Side-chain replacements in a minibinder against UPF0235 protein DDZ68_16025

The target, UPF0235 protein DDZ68_16025 from Parvularcula sp., is modelled with this sequence: MSENVILHVRVSPRARGECVGGASTDANGQQRLTVRVSAPAQDGKANKALCSAVATALGLPKSAVAVTAGEKSRLKTLTIKTPDARGARARIEDLMKVTS

The starting binder is a 94-residue minibinder: SLIELFLRFVANYLARQPLSRRDKRKGRRILRRQRRRFRRRLRRERVETQKQALDLIQDVHNQVMDDAIEEGMFDPELETAKDNAEELFMQRYQ

Modelled complex:
Amino acid sequence: MSENVILHVRVSPRARGECVGGASTDANGQQRLTVRVSAPAQDGKANKALCSAVATALGLPKSAVAVTAGEKSRLKTLTIKTPDARGARARIEDLMKVTS
Amino acid sequence: SLIELFLRFVANYLARQPLSRRDKRKGRRILRRQRRRFRRRLRRERVETQKQALDLIQDVHNQVMDDAIEEGMFDPELETAKDNAEELFMQRYQ
């Protein structure tokens, strides 16, 4: 049985390669996982690269991760479909602690 | 205009953040470039509604952020502060 996990991210497009790790606090006090991708934030390729990078970091198939808000924004919301929501949330917390 | 309000909002927001003097100078420079980018876009596009203005603000913000990242202008604190300013503005005026 799969569950949906909500993940808030801050995307840094046009970085060298994809990198998942680190956190920042947005204007509402929400922690956002930092994800660096090589395409512009408003480009559909950036959203695809973002979902792929997050899926890889969580050990999930690419189809498990979708952008569900902020498609044209640097501040995006992802929905993650996983049979192990607790494990995914724990892994996300670890990734947020990574310093770059 | 809503665009002028945005630019002043972001400038004021950045001035109040615990940023270094260097980062505040970079922020002002980036905002001058952003104003020039808005002027260029407004020659080509009719902006008649608040939604159109907000869409243009987001689009130009993203373009300016992409360029500044490529040029290596950002420390993480300035990058975060500028994104947060735009997010807060958009929340207030949507």

The site on the target spans strand residues, including Arg10, Ser24, Thr25, Asp26 and Leu75, and loop residues, including Pro13, Arg14, Ala27, Asn28, Lys72 and Arg74. The binder meets it with helices 3 and 4. All structures and outcomes here are computer predictions, and real binding may differ. Each trial makes its replacements in the template, the best binder so far.

Trial 1. Problem: Relative to the template, would changing phenylalanine 74 to arginine, in a binder loop, be expected to raise or lower binding? Solution: Raise it, most likely. Neither side chain keeps in touch with the target, so direct contacts do not explain the gain, although extra positive charge might suit the binder's acidic loop. The variant becomes the template.

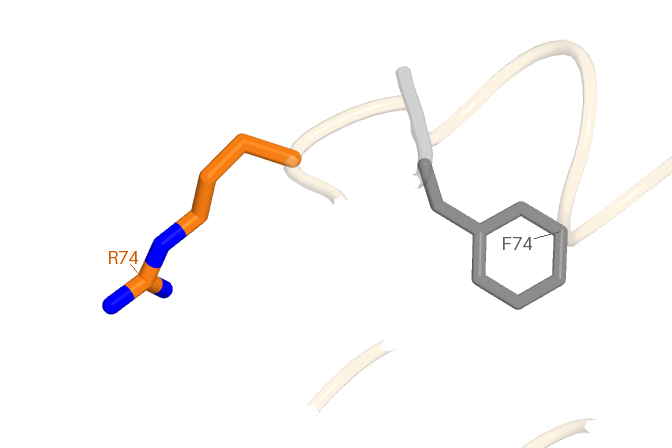
Phenylalanine 74 to arginine, with the old side chain gray and the new one orange; target residues, blue in close-ups, are too distant to appear. Each close-up shows one of several predicted models, with close polar atoms joined by dashes; a bond that most other predictions lack is treated as absent in the text.

Trial 2. Problem: Would a variant changing aspartate 83 to glutamate, in helix 4, outcompete the template? Solution: No, it is predicted to lose badly. Asp83 forms salt bridges with target Arg10 and Arg74, whereas the variant cannot be placed reliably on the target. The charge is unchanged, which suggests that the shorter side chain's reach matters. Asp83 stays.

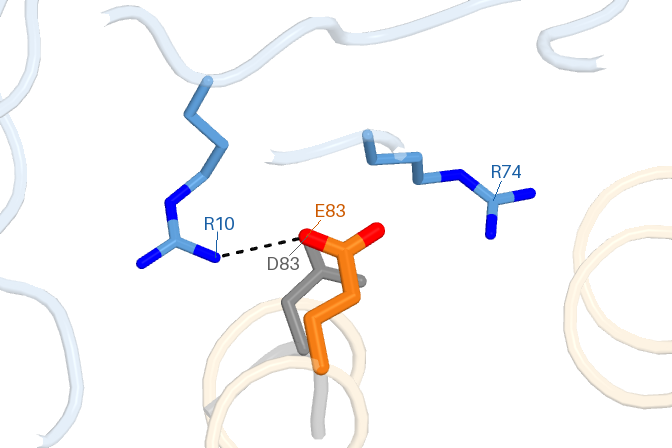
Aspartate 83 to glutamate, with target Arg10 and Arg74.

Trial 3. Problem: Does changing alanine 85 to glycine, in helix 4, render the binder less effective? Solution: Yes, far less effective in the prediction. Ala85 has no lasting target contact, yet the variant's binding position becomes uncertain. Glycine's flexibility may loosen the helix that presents the neighbouring interface residues. Ala85 stays.

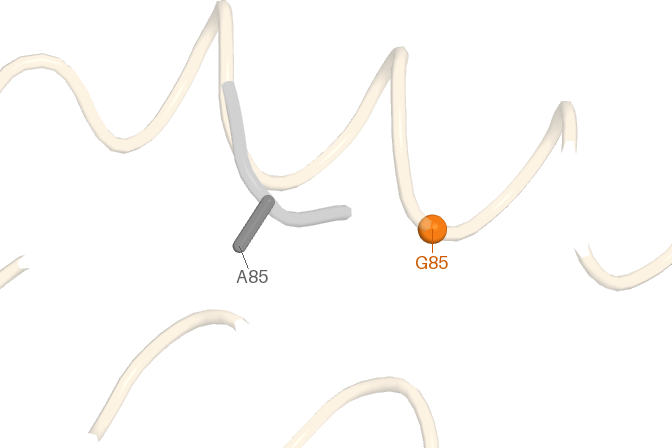
Alanine 85 to glycine, with no target residue near enough to draw.

Trial 4. Problem: Would changing asparagine 62 to aspartate, in helix 3, be expected to raise or lower binding? Solution: Lower it sharply, most likely. Asn62 hydrogen-bonds to the backbone of target Lys72. Asp62 instead pairs with target Arg74, while binder Glu79 loses its bonds to target Arg74 and Ser12. The amide probably supplies a hydrogen-bond donor that a carboxylate lacks. Asn62 stays.

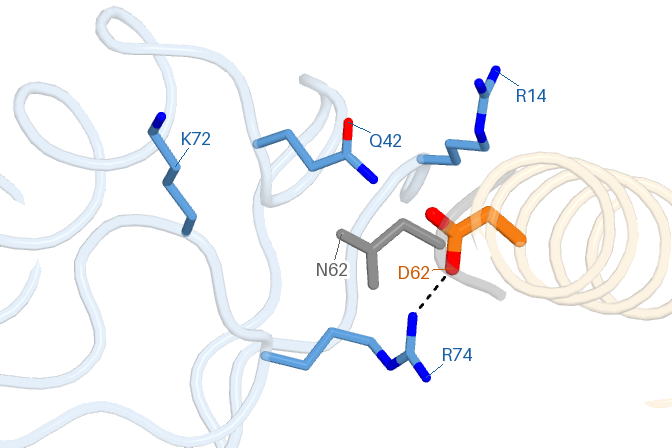
Asparagine 62 to aspartate, with target Arg14, Gln42, Lys72 and Arg74.

Trial 5. Problem: Would a variant changing glutamine 91 to glutamate, in helix 4, outcompete the template? Solution: Plausibly not; they look evenly matched in the prediction. Gln91 only grazes target Asn28 in this template, whereas Glu91 hydrogen-bonds to it. A bond at the interface's edge may add little because water competes for it. Gln91 stays.

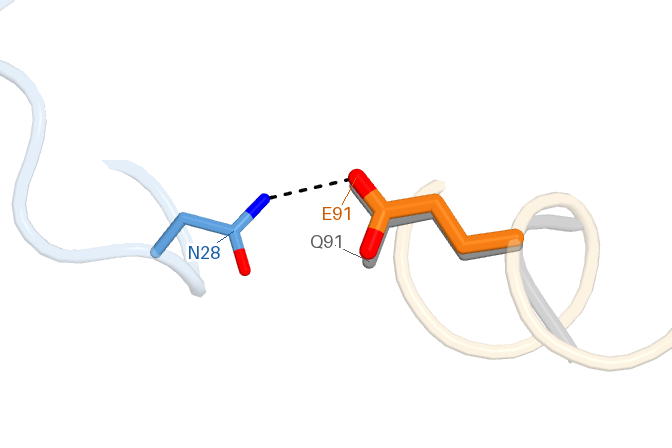
Glutamine 91 to glutamate, with target Asn28.

Trial 6. Problem: Does changing asparagine 84 to phenylalanine, in helix 4, render the binder less effective? Solution: Yes, it is predicted to be much less effective. Asn84 hydrogen-bonds to the backbone of target Thr25 and rests against Asp26 and Ala27. With Phe84, no dependable complex emerges. The ring cannot make that bond and is probably too bulky. Asn84 stays.

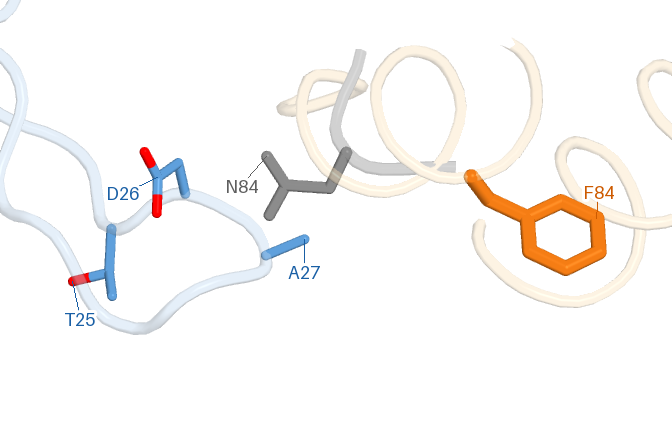
Asparagine 84 to phenylalanine, with target Thr25, Asp26 and Ala27.

Trial 7. Problem: Would changing threonine 80 to valine, in helix 4, be expected to raise or lower binding? Solution: Raise it, most likely. Thr80 only brushes target Arg10, Ser24 and Thr25, while Val80 settles against Arg10 and Ser24. Exchanging a hydroxyl for a methyl preserves the shape and probably improves nonpolar packing. Val80 joins the template.

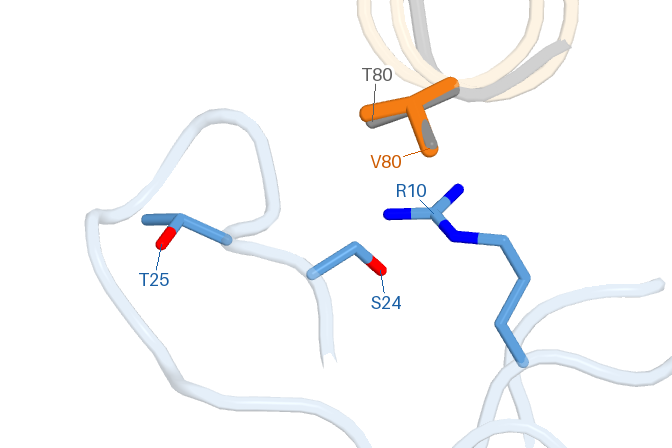
Threonine 80 to valine, with target Arg10, Ser24 and Thr25.

Trial 8. Problem: Would a variant changing asparagine 62 to tyrosine outcompete the template? Solution: No, it is predicted to lose by a wide margin. Tyr62 spreads across target Pro13, Ala41, Lys72, Ser73 and Arg74 but, like aspartate, gives up the hydrogen bond to the Lys72 backbone. Broader contact apparently cannot substitute for the amide's fit. Asn62 stays.

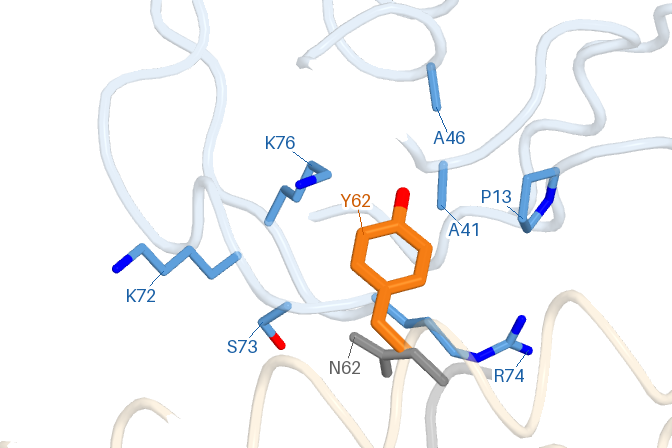
Asparagine 62 to tyrosine, with target residues including Pro13, Ala41, Lys72, Ser73 and Arg74.

Trial 9. Problem: Does changing isoleucine 69 to leucine, in helix 3, render the binder less effective? Solution: No; it is predicted to be about equally effective. Both side chains lie against target Pro13, which seems to accept either hydrophobic shape. Ile69 stays.

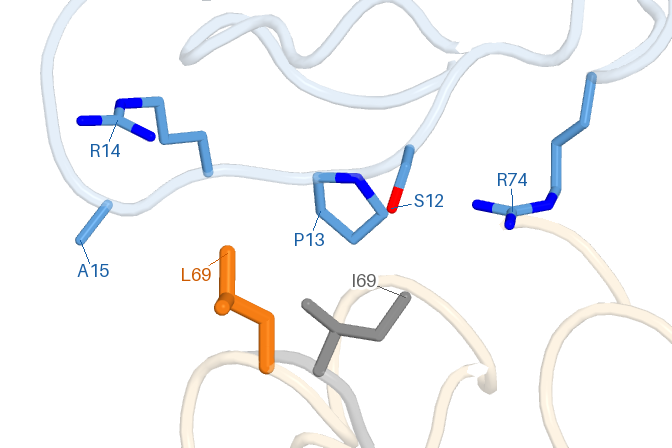
Isoleucine 69 to leucine, with target Ser12, Pro13, Arg14, Ala15 and Arg74.

Trial 10. Problem: Would changing asparagine 84 to methionine be expected to raise or lower binding? Solution: Lower it greatly, most likely. In this template Asn84 hydrogen-bonds to target Arg10 and the Thr25 backbone, while the variant finds no trustworthy binding position. Flexible methionine fares like rigid phenylalanine, suggesting that this spot needs a compact polar group. Asn84 stays.

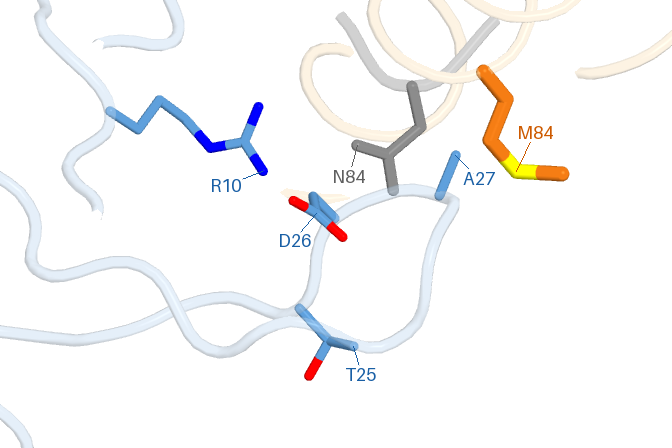
Asparagine 84 to methionine, with target Arg10, Thr25, Asp26 and Ala27.

Trial 11. Problem: Would a variant changing methionine 65 to tyrosine, in helix 3, outcompete the template? Solution: No, it is predicted to lose. Both side chains lean on target Arg74, but with Tyr65 that arginine loses its salt bridge to binder Glu79. The binder's own Arg74 gains hydrogen bonds to target Ser12 and the Pro13 backbone, apparently without compensating. Methionine may better accommodate the target's arginine. Met65 stays.

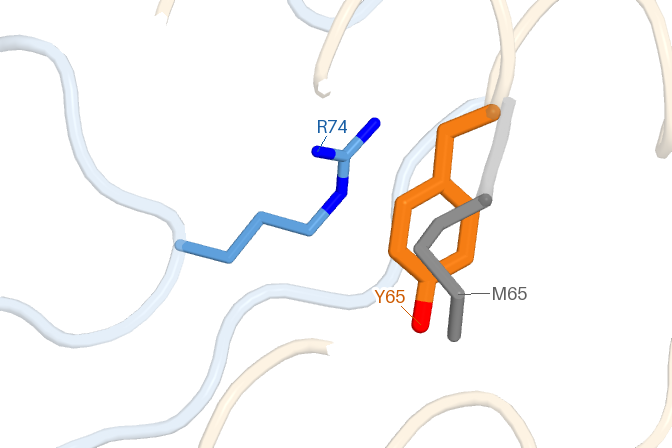
Methionine 65 to tyrosine, with target Arg74.

Trial 12. Problem: Does changing aspartate 83 to asparagine together with glutamate 87 to methionine, both in helix 4, render the binder less effective? Solution: Yes, far less effective in the prediction. Asn83 lacks the charge that pairs with target Arg10 and Arg74, and Met87 lacks the polar tip with which Glu87 bonds to target Asn28 and the Ala27 backbone. The complex becomes uncertain, and either replacement could be responsible. Neither is kept.

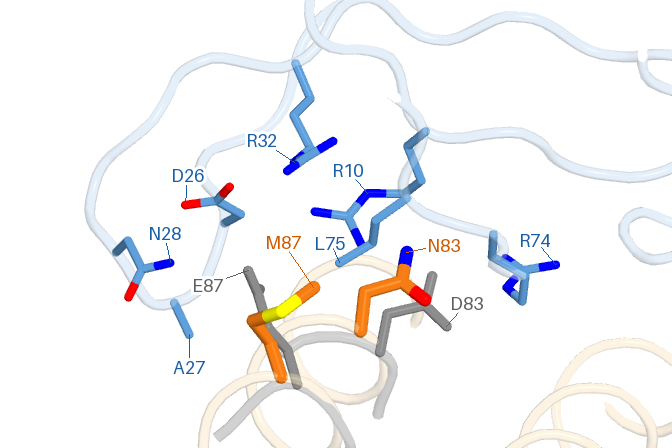
Aspartate 83 to asparagine and glutamate 87 to methionine, with target residues including Arg10, Asp26, Ala27, Asn28 and Arg74.

Trial 13. Problem: Would changing methionine 65 to glutamate be expected to raise or lower binding? Solution: Lower it, most likely. Glu65 still touches target Arg74 but forms no salt bridge with it. As with tyrosine, binder Glu79 loses its bridge to that arginine, and here also its bond to target Ser12. A flexible nonpolar neighbour seems to support this network best. Met65 stays.

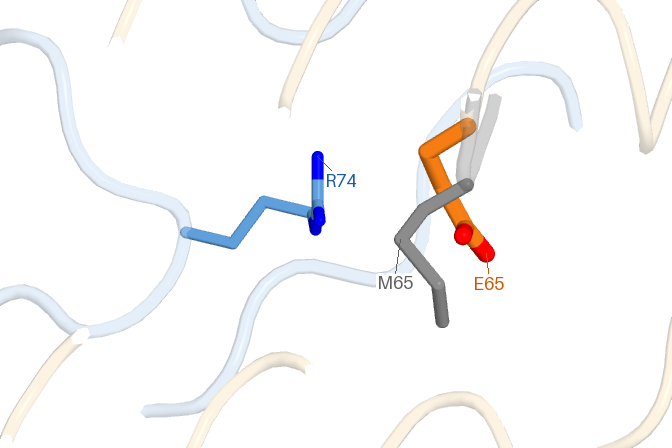
Methionine 65 to glutamate, with target Arg74.

Trial 14. Problem: Would a variant changing isoleucine 69 to leucine and leucine 88 to tryptophan, in helices 3 and 4, outcompete the template? Solution: No, it is predicted to fall far behind. Leu69 still meets target Pro13, but Trp88 loses leucine's contact with target Ala27, and binder Glu87 loses its packing against Ala27 and its bond to target Asn28. Since Leu69 alone is about neutral, the bulky tryptophan is the likely cause. Neither is kept.

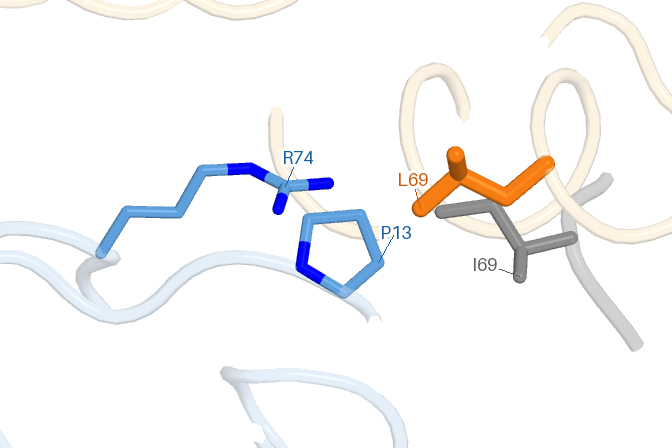
Isoleucine 69 to leucine, with target Pro13 and Arg74.

Trial 15. Problem: Does changing glutamine 58 to serine, in helix 3, render the binder less effective? Solution: Yes, less effective in the prediction. Gln58 skims target Lys72 and Ser73, and Ser58 skims only Lys72. Such faint contacts explain little; serine's weaker preference for helices may contribute. Gln58 stays.

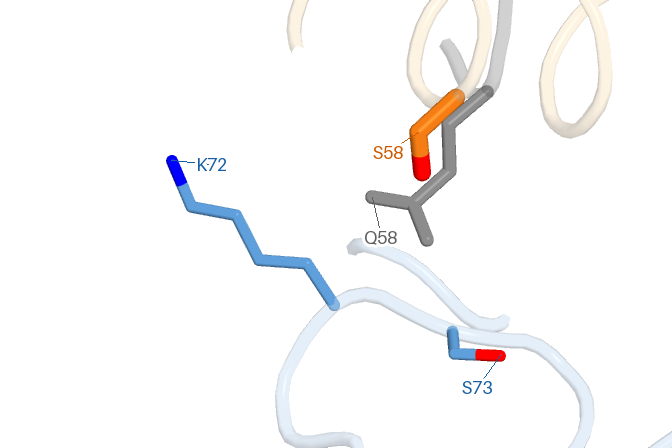
Glutamine 58 to serine, with target Lys72 and Ser73.

Trial 16. Problem: Would changing valine 80 to glutamine and glutamine 91 to serine, both in helix 4, be expected to raise or lower binding? Solution: Lower it, most likely. Gln80 keeps valine's contacts with target Arg10 and Ser24 and adds a hydrogen bond to the Thr25 backbone. Ser91, probably too short, loses the bond that Gln91 makes to target Asn28 in this template. The two effects cannot be separated, and neither replacement is kept.

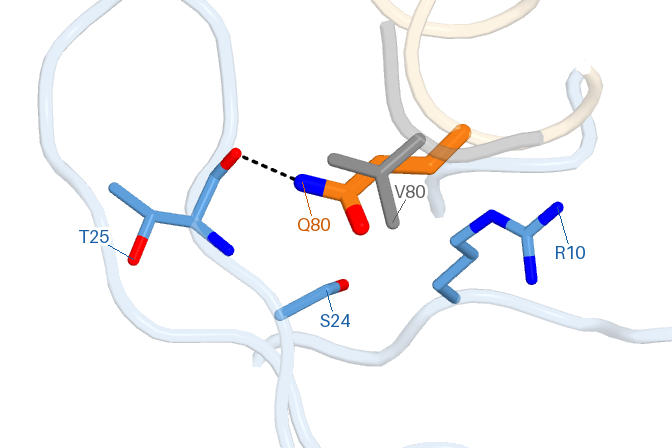
Valine 80 to glutamine, with target Arg10, Ser24 and Thr25.

Trial 17. Problem: Would a variant changing aspartate 66 to glutamate, in helix 3, and glutamate 87 to glutamine, in helix 4, outcompete the template? Solution: Yes, the prediction suggests it would. Asp66 touches target Pro13 and pairs with target Arg74, whereas the longer Glu66 pairs with target Arg14. Glu87 sits near the like charge of target Asp26; neutral Gln87 hydrogen-bonds to it instead, keeping the Ala27 backbone bond but losing the one to Asn28. Better reach and reduced repulsion could each help, and neither is tested alone. Both join the template.

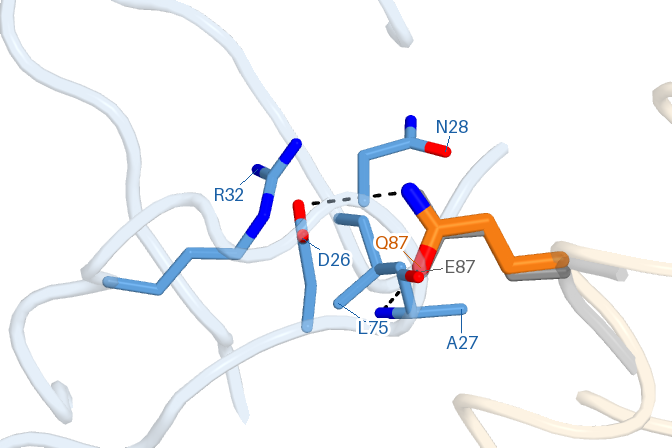
Glutamate 87 to glutamine, with target Asp26, Ala27, Asn28, Arg32 and Leu75.

The best design overall carries Glu66, Arg74, Val80 and Gln87. It has a confidently modelled interface and is predicted to bind far better than the starting binder. Its sequence is: SLIELFLRFVANYLARQPLSRRDKRKGRRILRRQRRRFRRRLRRERVETQKQALDLIQDVHNQVMEDAIEEGMRDPELEVAKDNAEQLFMQRYQ

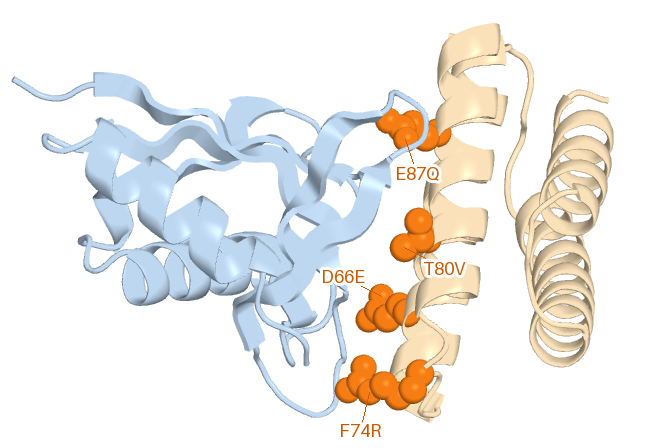
The final complex, with the target pale blue, the binder pale orange and the side chains that differ from the start as orange spheres.

For this target, the predictions favor well-placed acids facing its arginines: binder Asp83 against target Arg10 and Arg74, Glu79 against target Arg36 and Arg74, and Glu66 and Glu70 against target Arg14. They favor asparagine at binder positions 62 and 84, bonding to the target backbone at Lys72 and Thr25. The best design also places neutral glutamines at 87 and 91, beside target Asp26 and Asn28. Moderately sized nonpolar side chains suit the packing positions: methionine at 65, isoleucine or leucine at 69, valine at 80 and leucine at 88. Arginine is preferred over phenylalanine at binder position 74, for reasons that remain unclear.

The predictions argue against lengthening the acid at 83, trading the amide at 62 for an acid or a ring, and putting large hydrophobic groups at 84 or, probably, tryptophan at 88. They also disfavor tyrosine or glutamate at 65, serine at 58 and glycine at 85.